A nanobody against a Ramlibacter CsbD-like protein

The target was a CsbD-like domain-containing protein from Ramlibacter, possibly a single domain of it. The site lay mostly on helices and mixed small alanines and larger hydrophobic side chains with polar and charged ones. Every structure and binding outcome described here was computed, not measured.

Target sequence: MDQVQQLQRWGAAHGAARDAERQAALEGGDVRKKLQQQARALREQADRMHAEIYGQIGRRAELRPSA

Starting nanobody: QVQLVESGGGLVQAGGSLRLSCAASGRTFSLDAMGWFRQAQGKEREFVATIRLGDGRTYYTNSVKGRFTISRDDATNTVYLQMNSLKPEDTAIYYCAAMFFFFFFDPREAENYHYWGQGTQVTVSS

Modelled complex:
């Protein structure tokens, strides 16, 4: 998967997390709770994607020999 | 706030047909999918079919492929389940369900659905 696709997937997960938070604010009871759980899961997914992108950049820097 | 109301259940002979309807009302524009689950007496609720509201793609459990058709009418916010070639093992309470975020959460898992109807009984006699 190239870096452009990774950034697009990160943006989709981040946007979905925000949408879930917004939708949860309009709901109550069990629906609100489920949306809040989904928002947390989407945030964690987005954070992992973000860390993978920067981890790939950091891994490339570590693999390059010092001149 | 979404309410789902099922109709169309009943008693039918094996080999017969029924059409279930699910009318959605309230804040429906954010829903990503609507689908059907069923629960036979003494068994776990199981996935039957779902339709993605954005593009109309349909997904079915294997045991109903070729016999059941899920469809929607955007003008009335209604989803239908056409059930043909019914078998006694199709006997169950059929529940309409609706969810957000179809691509992020598996639509075959009931826990990912946010709204549920009251259910409609389908009984298929031998």
């Amino acid at each position: 998967m190239d870096q452009v696709q990774q950034l697009q997937r990160w943006g989709a997960a981040h946007g979905a997390a925000r949408d879930a938070e917004r939708q949860a604010a309009l709901e109550g009871g069990d629906v609100r709770k489920k949306l809040q759980q989904q928002a947390r899961a989407l945030r964690e997914q987005a954070d992992r994607m973000h860390a993978e992108i920067y981890g790939q950049i950091g891994r490339r820097a570590e693999l390059r020999p010092s001149a | 706030q979404v309410q789902l109301v099922e109709s169309g259940g009943g008693l039918v002979q094996a080999g017969g047909s029924l059409r279930l309807s699910c009318a959605a009302s309230g804040r429906t524009f954010s829903l990503d999918a609507m689908g059907w689950f069923r629960q036979a007496q003494g068994k776990e609720r199981e996935f039957v079919a779902t339709i993605r509201l954005g593009d109309g793609r349909t997904y079915y459990t294997n045991s109903v492929k070729g016999r059941f058709t899920i469809s929607r009418d955007d003008a009335t916010n209604t989803v239908y389940l056409q059930m043909n070639s019914l078998k006694p093992e199709d006997t169950a309470i059929y529940y309409c369900a609706a969810m957000f975020f179809f691509f992020f959460f598996d639509p075959r898992e009931a826990e990912n659905y946010h709204y549920w109807g009251q259910g409609t009984q389908v009984t298929v006699s031998s």

Residues are numbered sequentially along each chain, not by an antibody scheme. The starting binder met the target mainly through its CDR3 loop, using Phe100, Phe101, Phe104, Phe105 and residues 111 and 113 to 115. Arg27 in CDR1 and Gln1 in the framework also touched it. Each variant was made from the running best and compared with it.

The first variant put tyrosine in place of Phe100 and tryptophan in place of Phe101, and by the model it was less likely to bind. Tyr100 kept the contacts with the target's Gln23 and Leu35. Trp101 still touched the target's Ala16 and Ala20 but left Asp19 and reached Leu35 and Gln38, so the larger ring may have fitted differently. The starting design remained the running best.

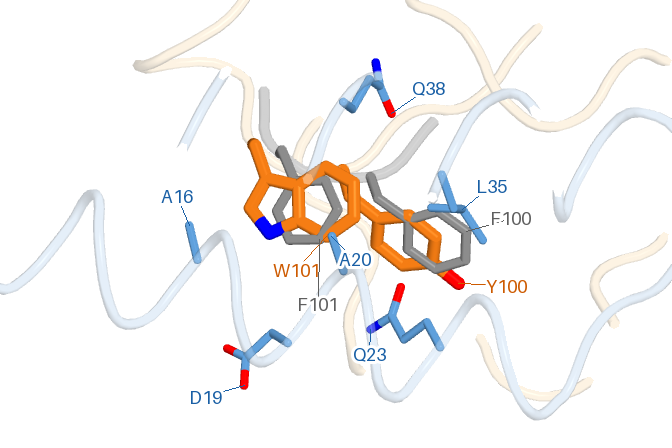
Tyrosine in place of Phe100 and tryptophan in place of Phe101, with old side chains gray, new ones orange, and target residues including Ala16, Asp19, Gln23 and Leu35 blue. Throughout, dashed lines are the polar contacts of just the one model drawn; only those that persist from model to model count as bonds in the text.

With leucine in place of Phe100 and glutamate in place of Phe101, predicted binding became far less likely. The model found no reliable placement for the binder. Both rings were gone, and a negative charge where Phe101 had met the target's alanines and Asp19 was plausibly unwelcome.

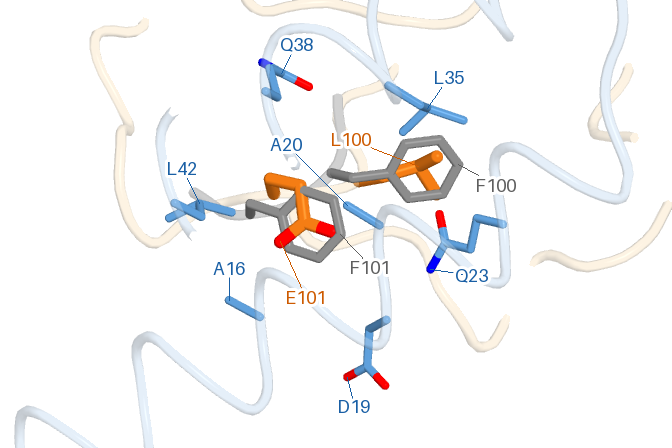
Leucine in place of Phe100 and glutamate in place of Phe101, near target Ala16, Asp19, Ala20, Gln23 and Leu35.

Glycine in place of Phe105, together with asparagine in place of Tyr113, made binding far less likely in the model, and the complex was uncertain. Glycine left no side chain to cover the target's Gln38, Ala41 and Leu42. Tyr113 had made a backbone hydrogen bond to the target's Lys34, which asparagine could in principle keep, so the lost Phe105 ring was the more obvious suspect.

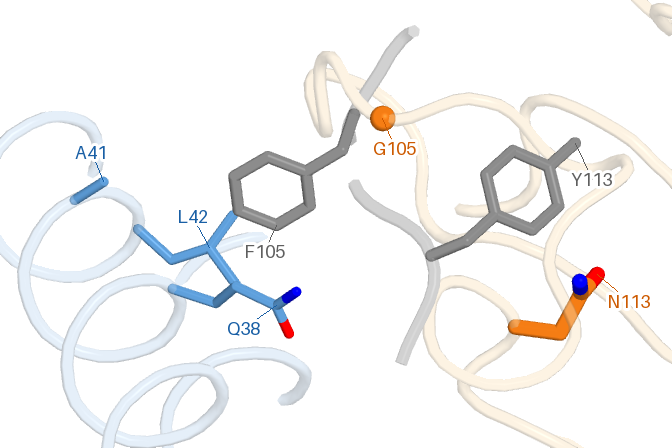
Glycine in place of Phe105 and asparagine in place of Tyr113, with target Gln38, Ala41 and Leu42.

A variant with histidine in place of Phe101 and isoleucine in place of Tyr115 was far less likely to bind, by the model, and could not be placed reliably. Histidine offered a more polar ring to the target's Ala16 and Ala20. Isoleucine lacked the hydroxyl for Tyr115's hydrogen bond to the target's Glu27. Either edit could have mattered.

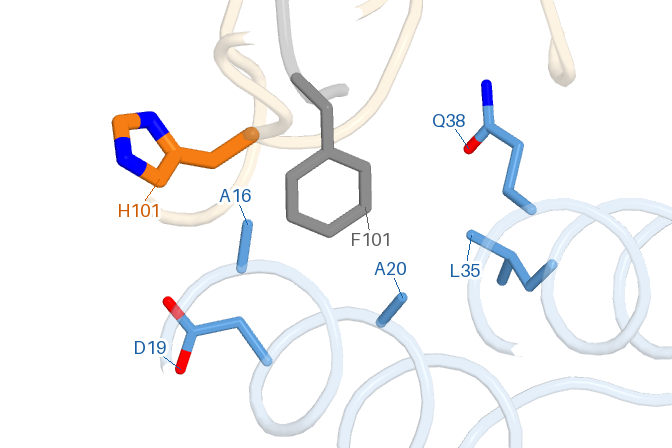
Histidine in place of Phe101, beside target Ala16, Asp19 and Ala20.

Next came tyrosine in place of Phe100 and tryptophan in place of Phe104, which the model judged more likely to bind. Tyr100 kept its packing and added hydrogen bonds to the target's Gln23 and Glu27. Trp104 covered the target's Ala12, Ala13, Ala16 and Leu42 as before and extended to Gln45. Alanines leave a helix face low and open, which probably suited a broad ring. Both edits were carried forward in the new running best.

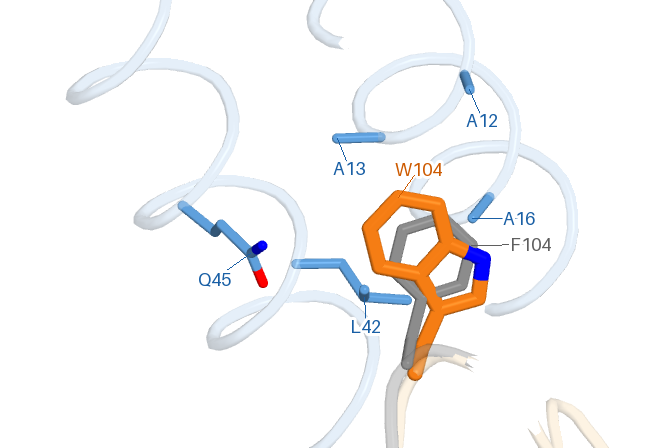
Tryptophan in place of Phe104, against target Ala12, Ala13, Ala16, Leu42 and Gln45.

Serine in place of Phe29 and phenylalanine in place of Trp104 left the predicted likelihood of binding about the same. Binder position 29, in CDR1, made no lasting contact either way. Phe104 gave up the target's Gln45, and Tyr100 lost its bond to the target's Glu27. Either ring seemed workable at 104, unless the serine masked a cost. The running best stood.

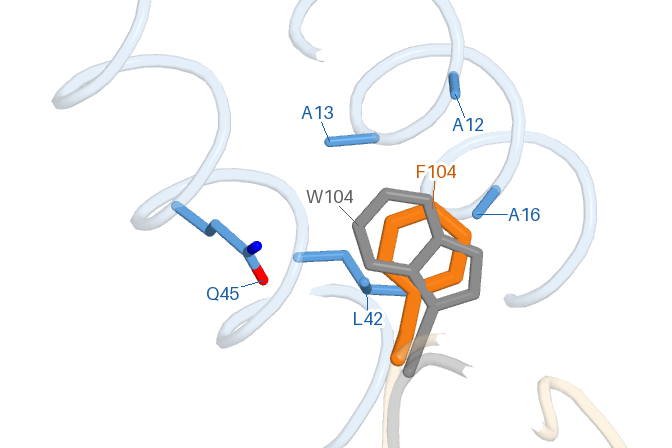
Phenylalanine in place of Trp104, with target Ala12, Ala13, Ala16, Leu42 and Gln45.

The model rated glutamine in place of Tyr113 with serine in place of Tyr115 far less likely to bind, and gave no dependable complex. Serine was probably too short to reach the target's Glu27 and Val31. Tyr113 may also have supported the loop's shape, a role its backbone bond to the target would not reveal.

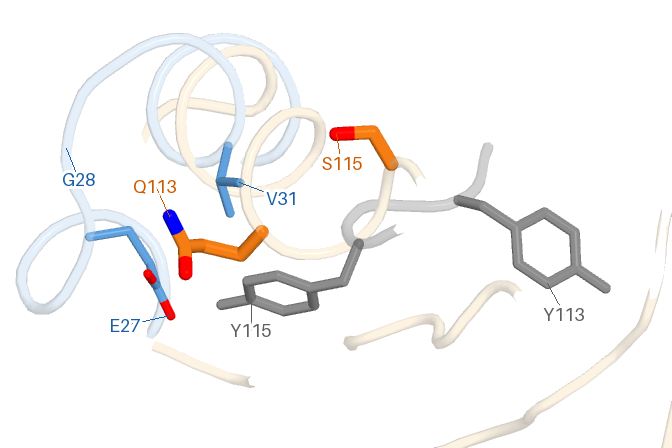
Glutamine in place of Tyr113 and serine in place of Tyr115, laid onto the earlier design's pose near target Glu27 and Val31.

Leucine in place of Phe101 and phenylalanine in place of Trp104 gave a variant less likely to bind, by the model. Leu101 kept the target's Ala20 and picked up Gln38 but lost Asp19 and Leu35. Phe104 again fell short of the target's Gln45, and Phe105 lost touch with Ala41. Since Phe104 had been tolerated earlier, the leucine was the likelier cause.

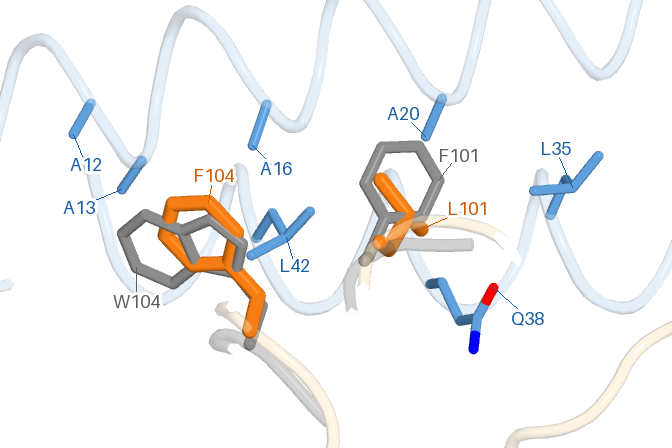
Leucine in place of Phe101 and phenylalanine in place of Trp104, among target Ala12, Ala16, Ala20, Gln38 and Leu42.

Predicted binding was far less likely with leucine in place of Arg27 and isoleucine in place of Tyr115. No reliable pose emerged. The binder's Arg27 had only grazed the target's Leu26, though its charge may have complemented the nearby Glu27. Isoleucine again removed Tyr115's hydrogen bond to that glutamate.

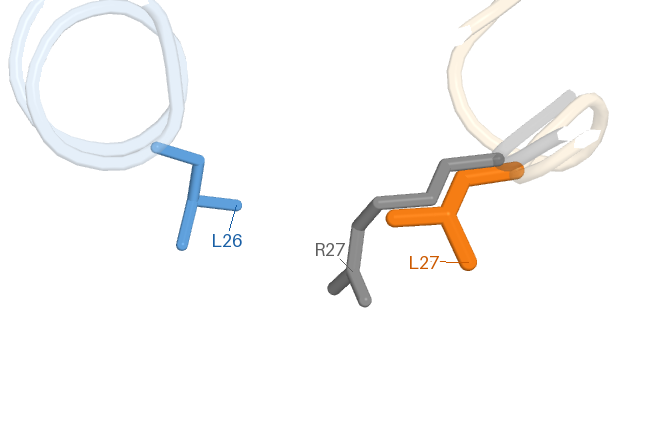
Leucine in place of Arg27, laid onto the earlier design's pose beside target Leu26.

Serine in place of Phe29 and leucine in place of His114 made the binder more likely to bind, according to the model. Leu114 gave up the target's Val31 and a hydrogen bond to Gln38 but stayed against Lys34 and Leu35, where the lysine's carbon chain and the leucine plausibly favored a nonpolar partner. Ser29 made no steady contact, but its neighbor Ser30 gained a hydrogen bond to the target's Gln23. Trp104 reached the target's Met49, while Tyr100 lost its bond to Glu27. This became the running best, with both edits kept.

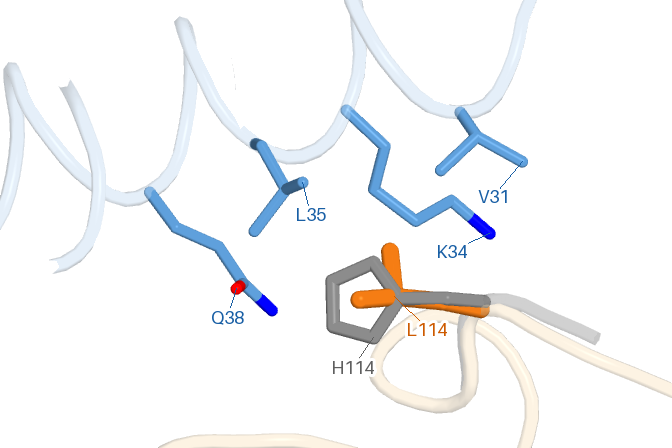
Leucine in place of His114, with target Val31, Lys34, Leu35 and Gln38.

With phenylalanine in place of Ser30 and tryptophan in place of Leu114, the variant was far less likely to bind in the model, which could not settle on a complex. Phe30 could not keep the hydrogen bond to the target's Gln23, and Trp114 may have been too bulky beside the target's Lys34 and Leu35.

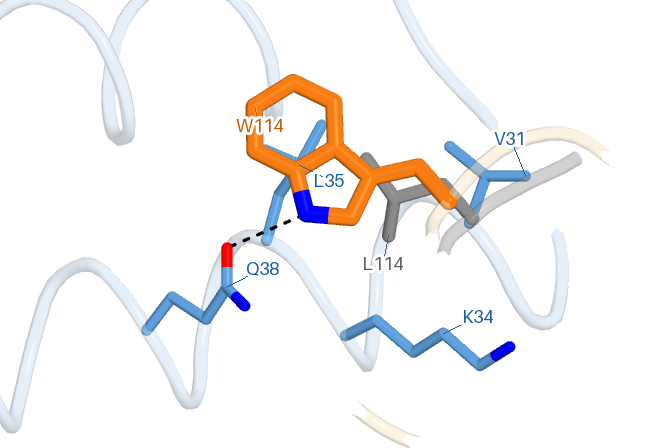
Tryptophan in place of Leu114, near target Val31, Lys34, Leu35 and Gln38.

Aspartate in place of Phe103 and glutamine in place of Tyr115 raised the predicted likelihood of binding. Neither residue at binder position 103 made steady contact, and Gln115 only brushed the target's Glu27 and Val31. Tyr100 regained its bond to the target's Glu27 but lost the one to Gln23, and the backbone bonds from Gln1 and Tyr113 disappeared. These contacts did not explain the gain, but a ring at 115 was evidently dispensable here. Both edits passed into the running best.

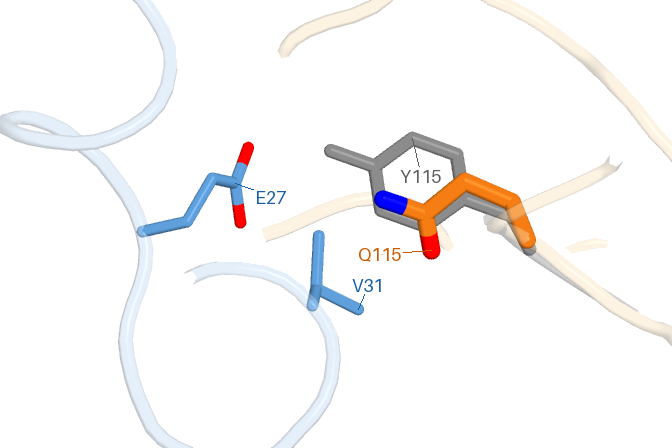
Glutamine in place of Tyr115, beside target Glu27 and Val31.

Tyrosine in place of Arg27 with isoleucine in place of Phe105 was far less likely to bind, by the model. In the running best, the binder's Arg27 lay against the target's Leu26, hydrogen-bonded to its backbone and formed a salt bridge with Glu27. Tyrosine kept none of this. Ile105 touched only the target's Gln38, leaving Ala41 and Leu42. Both losses probably contributed.

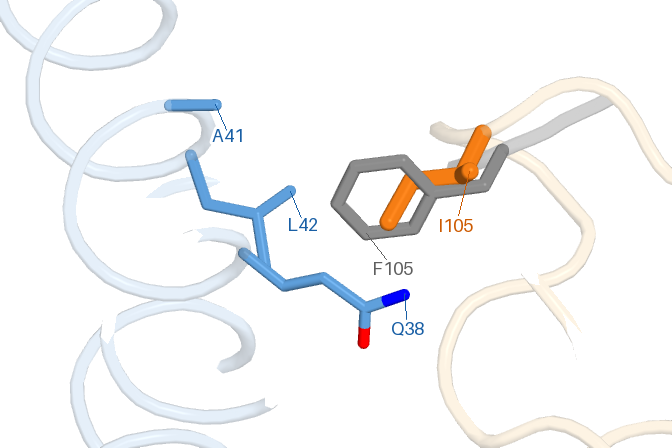
Isoleucine in place of Phe105, with target Gln38, Ala41 and Leu42.

Restoring phenylalanine in place of Tyr100 and histidine in place of Leu114 made modelled binding far less likely. Phe100 packed as before but could not hydrogen-bond to the target's Glu27, and the binder's Arg27 lost its packing against the target's Leu26. His114 recovered its bond to the target's Gln38 and Tyr113 its backbone bond to Lys34, yet these did not compensate. The result supported Tyr100 and Leu114 as a pair without separating them.

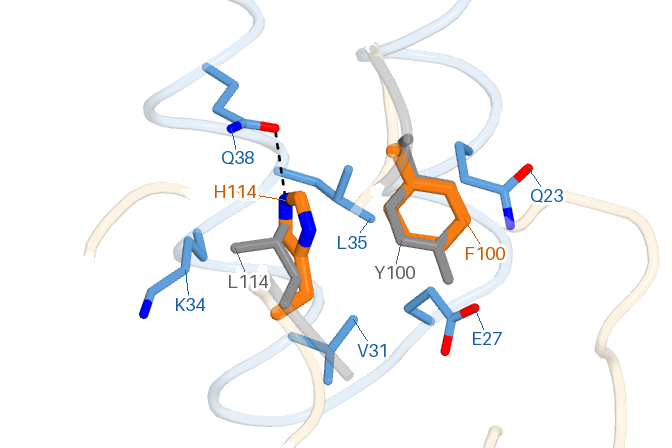
Phenylalanine in place of Tyr100 and histidine in place of Leu114, with target Gln23, Glu27, Lys34, Leu35 and Gln38.

The model found leucine in place of Phe101 with isoleucine in place of Leu114 far less likely to bind. Leu101 left the target's Asp19 and Ala20 for Gln38 and Leu42, whereas Ile114 kept the target's Lys34 and Leu35 and added Val31. The shift at 101 looked the likelier cause, though isoleucine's branched shape may also have mattered.

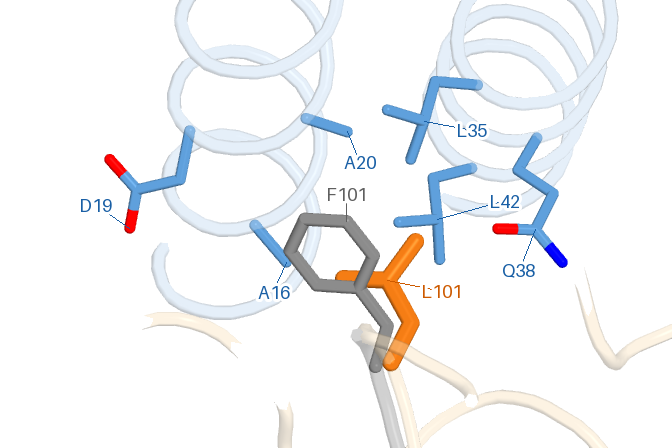
Leucine in place of Phe101, among target Asp19, Ala20, Gln38 and Leu42.

Tyrosine in place of Trp104 and valine in place of Phe105 left the variant far less likely to bind, by the model, with no trustworthy pose. Valine was probably too small to span the target's Gln38, Ala41 and Leu42, and tyrosine may have brought a hydroxyl onto the largely nonpolar patch under Trp104.

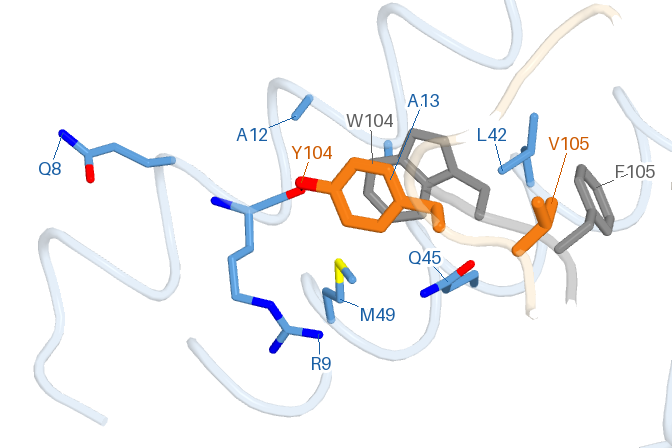
Tyrosine in place of Trp104 and valine in place of Phe105, near target Ala12, Ala13, Leu42 and Gln45.

The best design overall carried Ser29, Tyr100, Asp103, Trp104, Leu114 and Gln115. By the model it was far more likely to bind than the starting nanobody, and its interface was predicted with confidence.

Final nanobody: QVQLVESGGGLVQAGGSLRLSCAASGRTSSLDAMGWFRQAQGKEREFVATIRLGDGRTYYTNSVKGRFTISRDDATNTVYLQMNSLKPEDTAIYYCAAMYFFDWFDPREAENYLQWGQGTQVTVSS

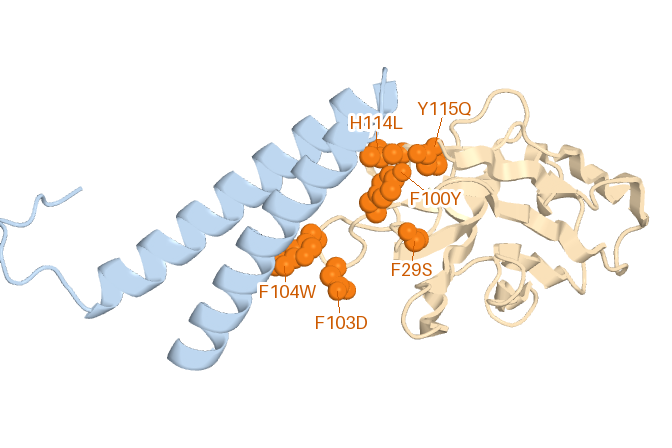
The whole final complex, with the target pale blue, the binder pale orange and side chains that differ from the start as orange spheres.

The predictions favored aromatic CDR3 side chains across the target's helices: Phe101 over Asp19 and Ala20, tryptophan or perhaps phenylalanine at 104 over Ala12, Ala13, Ala16 and Leu42, and Phe105 over Gln38, Ala41 and Leu42. They also favored Leu114 against the target's Lys34 and Leu35. Around the target's Gln23 and Glu27 they favored polar partners, with Tyr100 combining packing and a hydrogen bond, Ser30 adding a hydrogen bond and Arg27 a salt bridge. Binder positions 29, 103 and 115 accepted serine, aspartate and glutamine. Because edits came in pairs, these preferences remained inferences. On that evidence, the predictions argued against replacing Phe101, shrinking Phe105, losing Arg27 or Tyr113, adding bulk at 30 and 114, and putting isoleucine or serine at 115.